The target was an ArsR family transcriptional regulator from Actinomycetes.

Target sequence: MVDTFDALAHPARRALLDELRMGPRPAGELGASLDISREAVSKHLRLMAESGLLIVETQGRQRIYAINPDALAAVDTWLVPYRASWDQHLDALETEVARGRRDTDRLSSNRHPFSKGA

Starting nanobody, numbered sequentially along the chain: EVQLLESGGGLVQAGDSLRLSCAASGRTSTISGMGWFRQAPGKEREFVAAISRLWGRTYYADSVKGRFTISRDNAKNTVYLQMNSLKPEDTAIYYCAAVSPFNRDRVSDPDEWDYWGQGTQVTVSS

Folding the sequences together gives this model.
Amino acid sequence: MVDTFDALAHPARRALLDELRMGPRPAGELGASLDISREAVSKHLRLMAESGLLIVETQGRQRIYAINPDALAAVDTWLVPYRASWDQHLDALETEVARGRRDTDRLSSNRHPFSKGA
Amino acid sequence: EVQLLESGGGLVQAGDSLRLSCAASGRTSTISGMGWFRQAPGKEREFVAAISRLWGRTYYADSVKGRFTISRDNAKNTVYLQMNSLKPEDTAIYYCAAVSPFNRDRVSDPDEWDYWGQGTQVTVSS
């Protein structure tokens, strides 16, 4: 079973996701700017829907795809602890820069140490 | 691997209201439509109402239009059926159903629905 992160890993699927940012689209309107076949676009869209990243409905012969906002919220939630840790790292760096600019370190004519993040 | 759990059934009098709930669990992120069917003794399962996830479009059998309202709580993956002005002919086992993809042209066809609950009994006495 393909999960949301697997679905996001492929650049063609991220491009298809970008095309859906403005709302639902029929499958035939998607992927024209990608240098891949219509069959490959269709396979990507089905995989994205099977992962839950996209919602799919049918009407007549058309398949209509839209972004599943619940799937994106799950990715965002997954990122929270990493961003918080990174923000703490940046806050520590900002404190170090502020301390370095006080008169107690007036001999520092230039750059503070490079960021400890990374 | 979606599971559907209905609740809210019971015995009521004609003219009363009742609200059914259906909670979906499991791999619900793929579900694009949910709905209700019912089956009275000796009859085939018949469509009652459905709601699409994508645009929230609602669909109703003619026999329940104006009396029943389907709604969905996206955050809880739960669909509700508010049944007002109940009649004895509404007596049935009510089944929740779910599907992906939701087929807007064949909503009333039970064969188009992938997942089914165990059903909840609604009995309307005169």
């Amino acid at each position: 079973m393909v999960d949301t992160f697997d679905a996001l890993a492929h650049p063609a699927r991220r491009a298809l996701l970008d095309e859906l940012r403005m709302g639902p689209r029929p499958a035939g309107e998607l992927g024209a700017s990608l240098d891949i076949s219509r069959e490959a676009v269709s396979k990507h869209l089905r995989l994205m829907a099977e992962s839950g990243l996209l919602i799919v409905e049918t009407q007549g012969r058309q398949r209509i795809y839209a972004i599943n906002p619940d799937a994106l919220a799950a990715v965002d939630t997954w990122l929270v602890p990493y961003r918080a840790s990174w923000d703490q790292h940046l806050d520590a760096l900002e404190t170090e820069v502020a301390r370095g600019r006080r008169d107690t370190d007036r001999l520092s004519s230039n750059r503070h140490p490079f960021s400890k993040g990374a | 691997e979606v599971q559907l759990l209905e609740s809210g059934g019971g015995l009521v009098q004609a003219g009363d209201s009742l609200r059914l709930s259906c909670a979906a669990s499991g791999r619900t992120s793929t579900i694009s439509g949910m709905g209700w069917f019912r089956q009275a003794p000796g009859k085939e399962r018949e469509f009652v109402a459905a709601i699409s996830r994508l645009w929230g479009r609602t669909y109703y059998a003619d026999s329940v239009k104006g009396r029943f309202t389907i709604s969905r709580d996206n955050a809880k993956n739960t669909v509700y059926l508010q049944m007002n002005s109940l009649k004895p002919e509404d007596t049935a086992i009510y089944y929740c159903a779910a599907v992906s993809p939701f087929n807007r042209d064949r909503v009333s066809d039970p064969d188009e629905w992938d997942y089914w609950g165990q059903g909840t009994q609604v009995t309307v006495s005169s």

Nothing was measured in the laboratory; all structures and effects on binding were computed.

The first round changed binder serine 32 to asparagine in CDR1, where the serine had hydrogen-bonded to the backbone of target Val56. According to the prediction, the substitution made the binder better at holding the target. Asn32 kept that bond and also lay against target Ile55 and Val56, suggesting that a slightly larger polar side chain fitted this strand more fully. The variant became the running best.

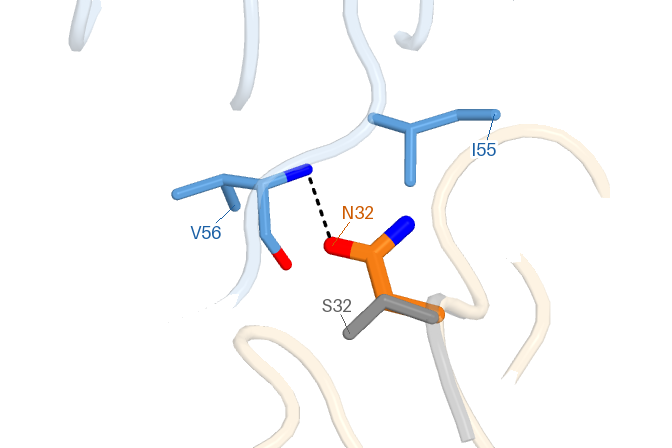
Serine 32 to asparagine beside target Ile55 and Val56, with the old side chain gray, the new one orange and target residues blue. These views use one predicted model apiece and draw its polar contacts as dashes; the text goes by what most predictions agree on, which may be fewer bonds.

The second round changed binder proline 101 to glutamate in CDR3. The proline had rested against target Val56 and Thr58. With this substitution, the predicted verdict for binding was essentially no change. Glu101 formed salt bridges with target Arg46 and Arg63, but among several shifts elsewhere, binder Asn32 lost its hydrogen bond. Gains and losses may have cancelled, and the substitution was not kept.

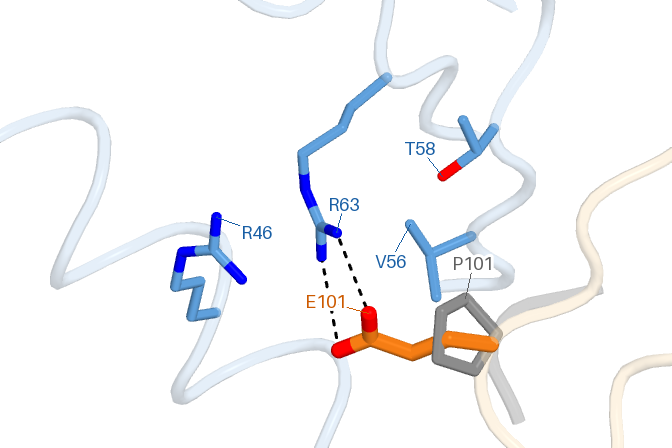
Proline 101 to glutamate, with target Arg46, Val56, Thr58 and Arg63.

The third round combined serine 100 to arginine with arginine 104 to isoleucine in CDR3. Binder Ser100 had only grazed target Val56, whereas Arg104 had lain along target Glu57 and Gln59, forming a salt bridge and a hydrogen bond respectively, and had paired backbones with Thr58. In terms of predicted binding, the pair made the binder inferior to the running best. Arg100 gained no contact, and Ile104 kept the packing and backbone pairing without the polar side-chain bonds. Binder Pro101 also lost its packing. These losses may have mattered in this setting, but neither substitution could be singled out, and both were dropped.

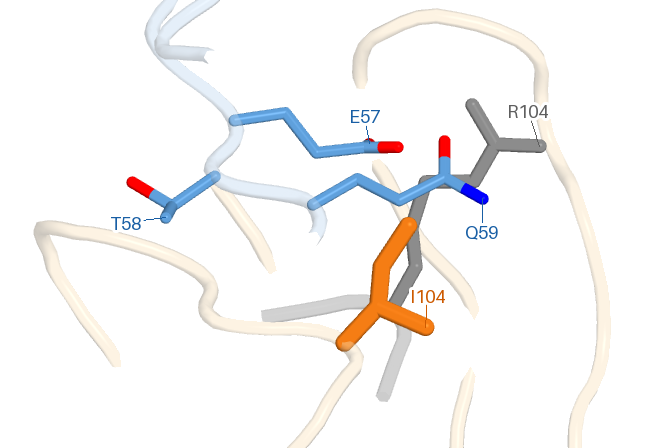
Arginine 104 to isoleucine, with target Glu57, Thr58 and Gln59.

The fourth round changed arginine 27 to valine in CDR1 and arginine 53 to glutamine in CDR2. Binder Arg27 had touched target Met1 and hydrogen-bonded to the backbones of Val2 and Glu50, while binder Arg53 had rested on target Ile55 and formed a salt bridge with Asp70. Far weaker binding was computed for the pair, which was discarded. The variant could not be placed reliably on the target. Either arginine, or both, may have served as an anchor.

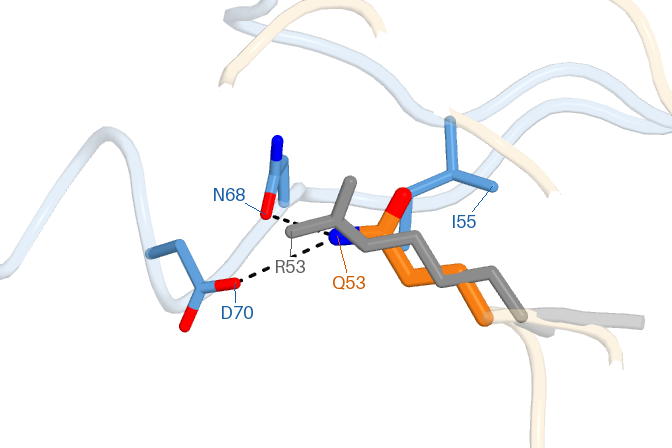
Arginine 53 to glutamine, with target Ile55, Asn68 and Asp70.

The fifth round paired arginine 27 to isoleucine with aspartate 105 to serine. Binder Arg27 had engaged target Met1, Val2 and Glu50, and Asp105 in CDR3 had hydrogen-bonded to the backbone of target Gly60. Modelled binding under these substitutions was severely impaired, and neither was kept. No dependable bound arrangement emerged. Isoleucine cannot reproduce arginine's side-chain hydrogen bonds, which again cast suspicion on position 27, although the change at 105 could also have contributed.

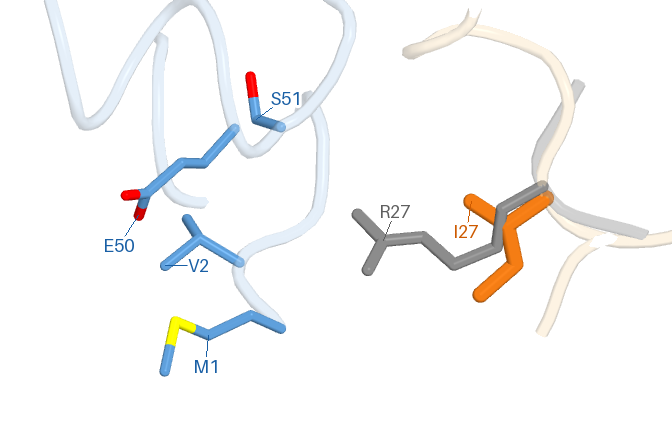
Arginine 27 to isoleucine, laid onto the earlier design's pose, with target Met1, Val2, Glu50 and Ser51.

The sixth round changed phenylalanine 102 to tryptophan and arginine 104 to threonine in CDR3. Binder Phe102 had paired its backbone with target Val56 and Thr58 and leaned on Glu57; binder Arg104 had contacted target Glu57, Thr58 and Gln59. According to the prediction, the pair made the binder far worse at holding the target, and it was set aside. Its position on the target was uncertain. A bulkier ring or a short polar side chain might have disturbed the backbone pairing, but the effects were not separable.

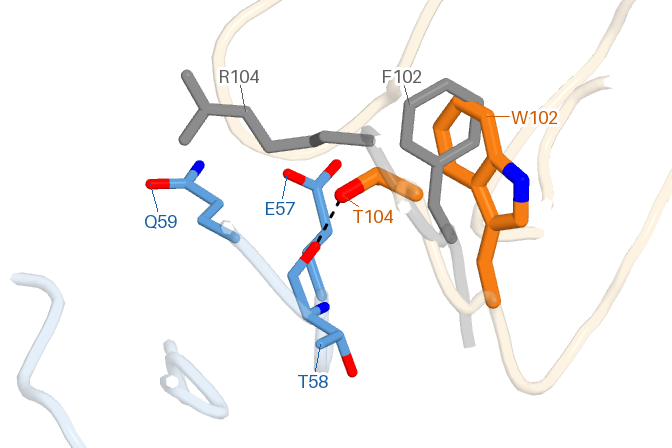
Phenylalanine 102 to tryptophan and arginine 104 to threonine, with target Glu57, Thr58 and Gln59.

The seventh round changed leucine 54 to glycine and arginine 57 to serine in CDR2. Binder Leu54 had nestled against target Pro24, Ile55 and Glu57, and binder Arg57 had formed a salt bridge with that same glutamate. With both introduced, the predicted verdict was severe impairment, so the running best stood. The complex was too uncertain to yield contacts. Loss of nonpolar bulk, loss of a charge pair and added loop flexibility were all plausible causes.

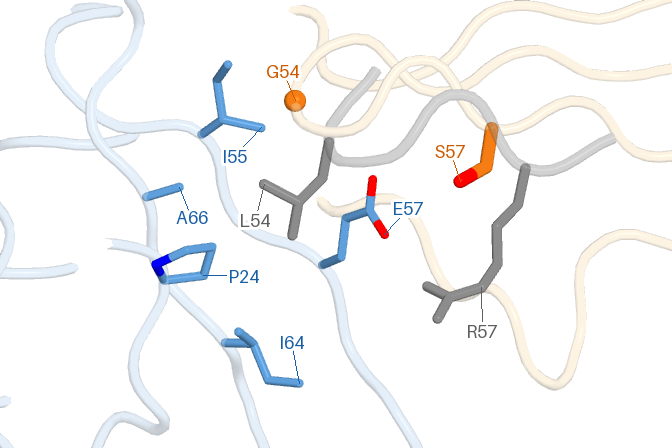
Leucine 54 to glycine and arginine 57 to serine, with target Pro24, Ile55, Glu57, Ile64 and Ala66.

The eighth round combined threonine 30 to isoleucine in CDR1 with proline 101 to glutamate. Binder Thr30 had skimmed target Glu50, Ser51 and Gly52, and binder Pro101 had rested on target Val56 and Thr58. In terms of predicted binding, the pair made the binder superior to the running best, and both were carried forward. Ile30 only brushed the end of the target helix. Glu101 touched target Val56, hydrogen-bonded to Thr58 and formed a salt bridge with Arg63, while binder Asn32 lost its hold on Val56. Because Glu101 alone had been neutral, Ile30 apparently contributed, independently or together with it, although its sparse contacts did not show how.

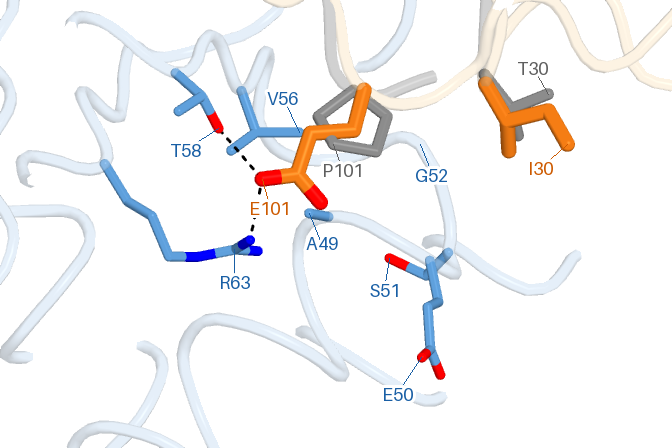
Threonine 30 to isoleucine and proline 101 to glutamate, with target Ala49 to Gly52, Val56, Thr58 and Arg63.

The ninth round changed binder arginine 53 to asparagine. The arginine had lain on target Ile55, hydrogen-bonded to Asn68 and paired its charge with Asp70. Far weaker binding was computed for this substitution, and it was rejected. No trustworthy placement was obtained, but the single change isolated the importance of Arg53. A short, neutral amide probably could not span the distance from the nonpolar Ile55 to the acidic Asp70.

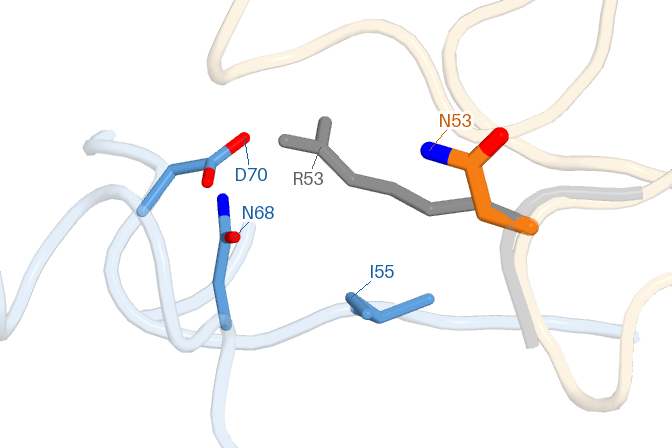
Arginine 53 to asparagine, with target Ile55, Asn68 and Asp70.

The tenth round changed tryptophan 55 to leucine in CDR2, where the tryptophan had rested against target Pro24. Modelled binding under this substitution was impaired, and tryptophan was retained. Leu55 made no consistent target contact, although binder Arg57 regained its salt bridge with target Glu57. Leucine may have left a nonpolar group without a partner near a polar stretch of the target.

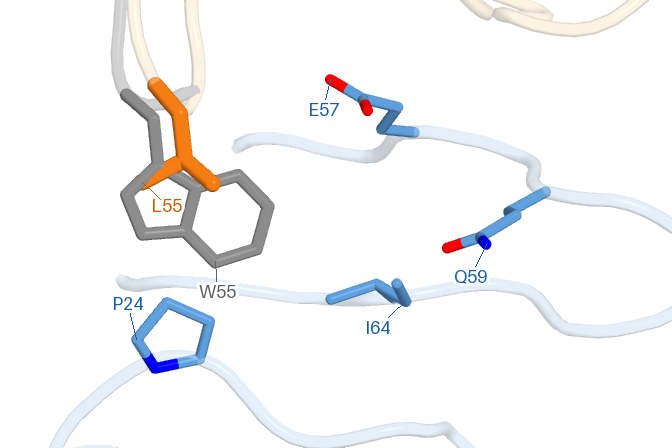
Tryptophan 55 to leucine, with target Pro24, Glu57, Gln59 and Ile64.

The eleventh round changed glutamate 101 to histidine and aspartate 105 to threonine. Binder Glu101 had engaged target Val56, Thr58 and Arg63, and binder Asp105 the backbone of target Gly60. According to the prediction, the pair made the binder worse at holding the target, and it was dropped. His101 touched and hydrogen-bonded to Arg63 without a salt bridge, while Thr105 scarcely reached Gly60. Losing either carboxylate could have accounted for the decline.

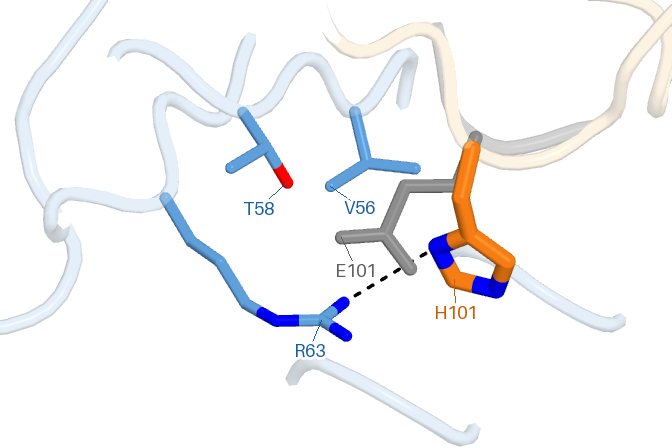
Glutamate 101 to histidine, with target Val56, Thr58 and Arg63.

The twelfth round combined tryptophan 55 to asparagine with arginine 104 to isoleucine. Binder Trp55 had touched target Pro24, while binder Arg104 by then only paired backbones with target Thr58 and lay against Gln59. With both introduced, the predicted verdict was a large improvement, and the variant became the running best. Asn55 lightly touched target Glu57 and Gln59, Ile104 packed against both while keeping the backbone bond, and binder Ser52 gained a hydrogen bond to Glu57. A small polar residue may have let CDR2 settle closer, and Arg104 no longer had a salt bridge to lose, as it had in the third round. Neither substitution could be credited alone.

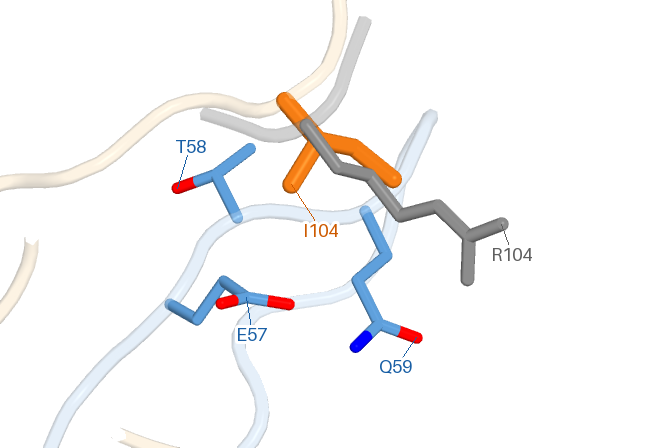
Arginine 104 to isoleucine, with target Glu57, Thr58 and Gln59.

The thirteenth round changed arginine 27 to glutamine and asparagine 103 to threonine. Binder Arg27 had touched target Met1 and bonded to the backbone of Glu50, and Asn103 in CDR3 had rested on target Thr58. In terms of predicted binding, the pair made the binder inferior to the running best, which stayed in place. Thr103 preserved its contact, whereas Gln27 lost the hydrogen bond and hardly reached Met1. This suggested a need for arginine's reach, although position 27 was never changed alone.

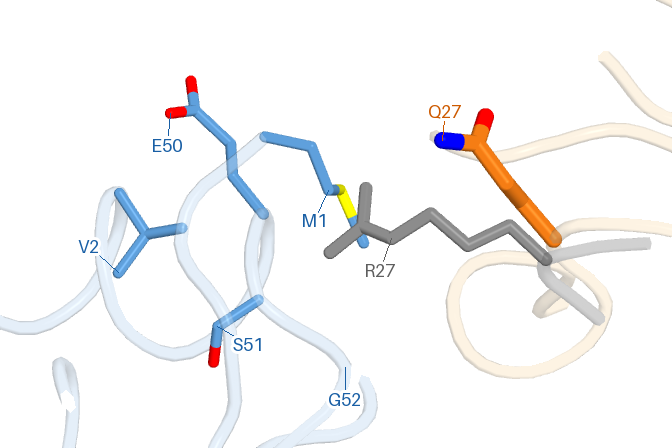
Arginine 27 to glutamine, with target Met1, Val2, Glu50, Ser51 and Gly52.

The fourteenth round changed binder serine 100 to arginine by itself. The serine had made only glancing contact with target Val56. Essentially unaltered binding was computed, and serine was kept. Arg100 was just as marginal, so this side chain probably contributed little to the interface.

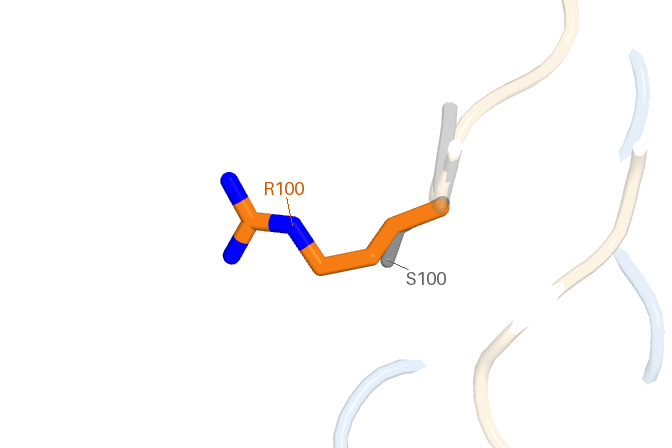
Serine 100 to arginine, with no target residue close enough to be drawn.

The fifteenth round changed binder asparagine 32 to valine. The asparagine had lain against target Ile55. Modelled binding under this substitution was severely impaired, and it was rejected. The variant had no reliable bound position, and the earlier packing contact did not explain so large an effect. Since serine and asparagine had both been accommodated, the site may disfavor a nonpolar side chain that branches close to the backbone.

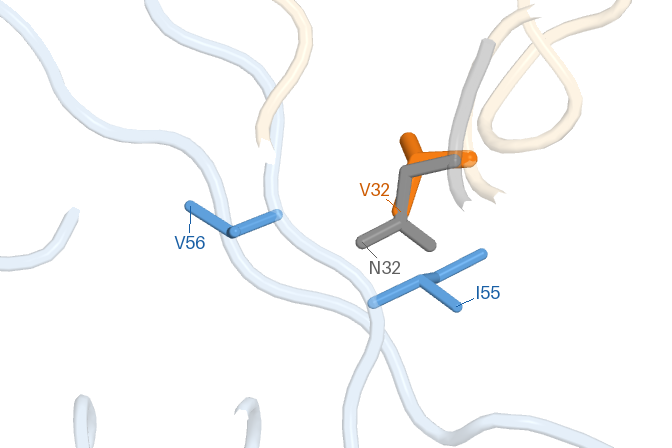
Asparagine 32 to valine, with target Ile55 and Val56.

The sixteenth round changed binder isoleucine 104 to asparagine. The isoleucine had rested on target Glu57 and Gln59 and paired backbones with Thr58. According to the prediction, the substitution made the binder about equally good at holding the target, and isoleucine stayed. Asn104 kept the Thr58 and Gln59 contacts but not that with Glu57, and binder Asp105 lost its bond to target Gly60. The backbone pairing may therefore have mattered more here than a nonpolar side chain.

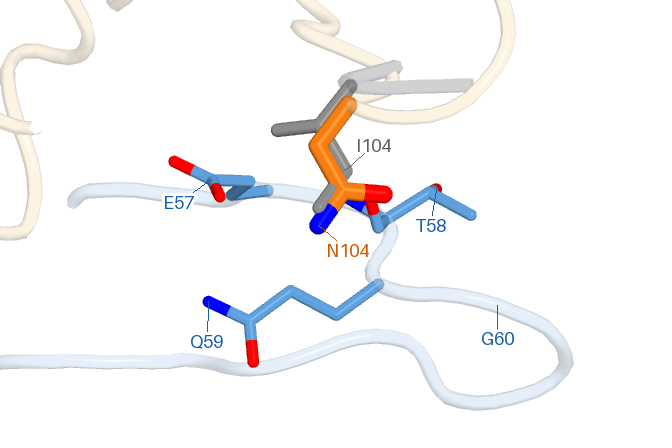
Isoleucine 104 to asparagine, with target Glu57, Thr58, Gln59 and Gly60.

The best design overall came from the twelfth round and was predicted to bind far better than the starting nanobody. It carried threonine 30 to isoleucine, serine 32 to asparagine, tryptophan 55 to asparagine, proline 101 to glutamate and arginine 104 to isoleucine.

Final sequence: EVQLLESGGGLVQAGDSLRLSCAASGRTSIINGMGWFRQAPGKEREFVAAISRLNGRTYYADSVKGRFTISRDNAKNTVYLQMNSLKPEDTAIYYCAAVSEFNIDRVSDPDEWDYWGQGTQVTVSS

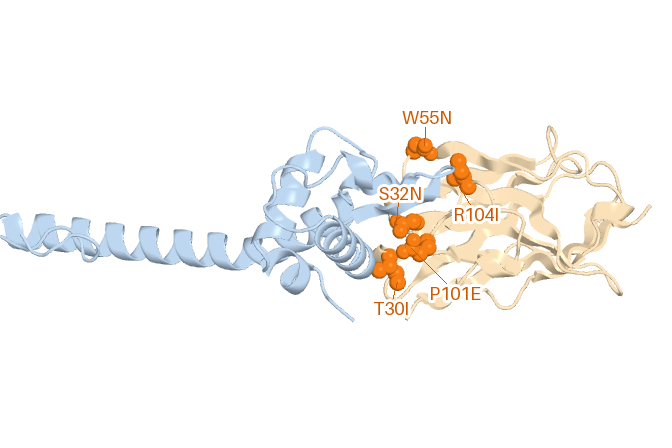
The final complex, with the target pale blue, the binder pale orange and the side chains that differ from the start as orange spheres.

The predictions favored a binder that followed the target strand from Ile55 to Gln59, with binder Phe102 and Ile104 pairing their backbones with target Thr58. The clearest side-chain preferences on the binder were arginine at 53, reaching target Ile55, Asn68 and Asp70, and a small polar residue, preferably asparagine, at 32. Paired substitutions gave less direct support for binder Arg27 near target Met1 and Glu50, nonpolar Leu54 against target Pro24, Ile55 and Ile64, and acidic residues at 101 and 105 facing target Arg63 and Gly60. Within the binder, Ile30 was favored alongside Glu101, and Asn55 alongside Ile104, while that final setting tolerated arginine at 100 or asparagine at 104. The predictions argued against valine at 32, leucine at 55 and shorter neutral residues at 53 or, less certainly, 27. They also disfavored trimming Leu54 and Arg57 together, or combining tryptophan at 102 with threonine at 104.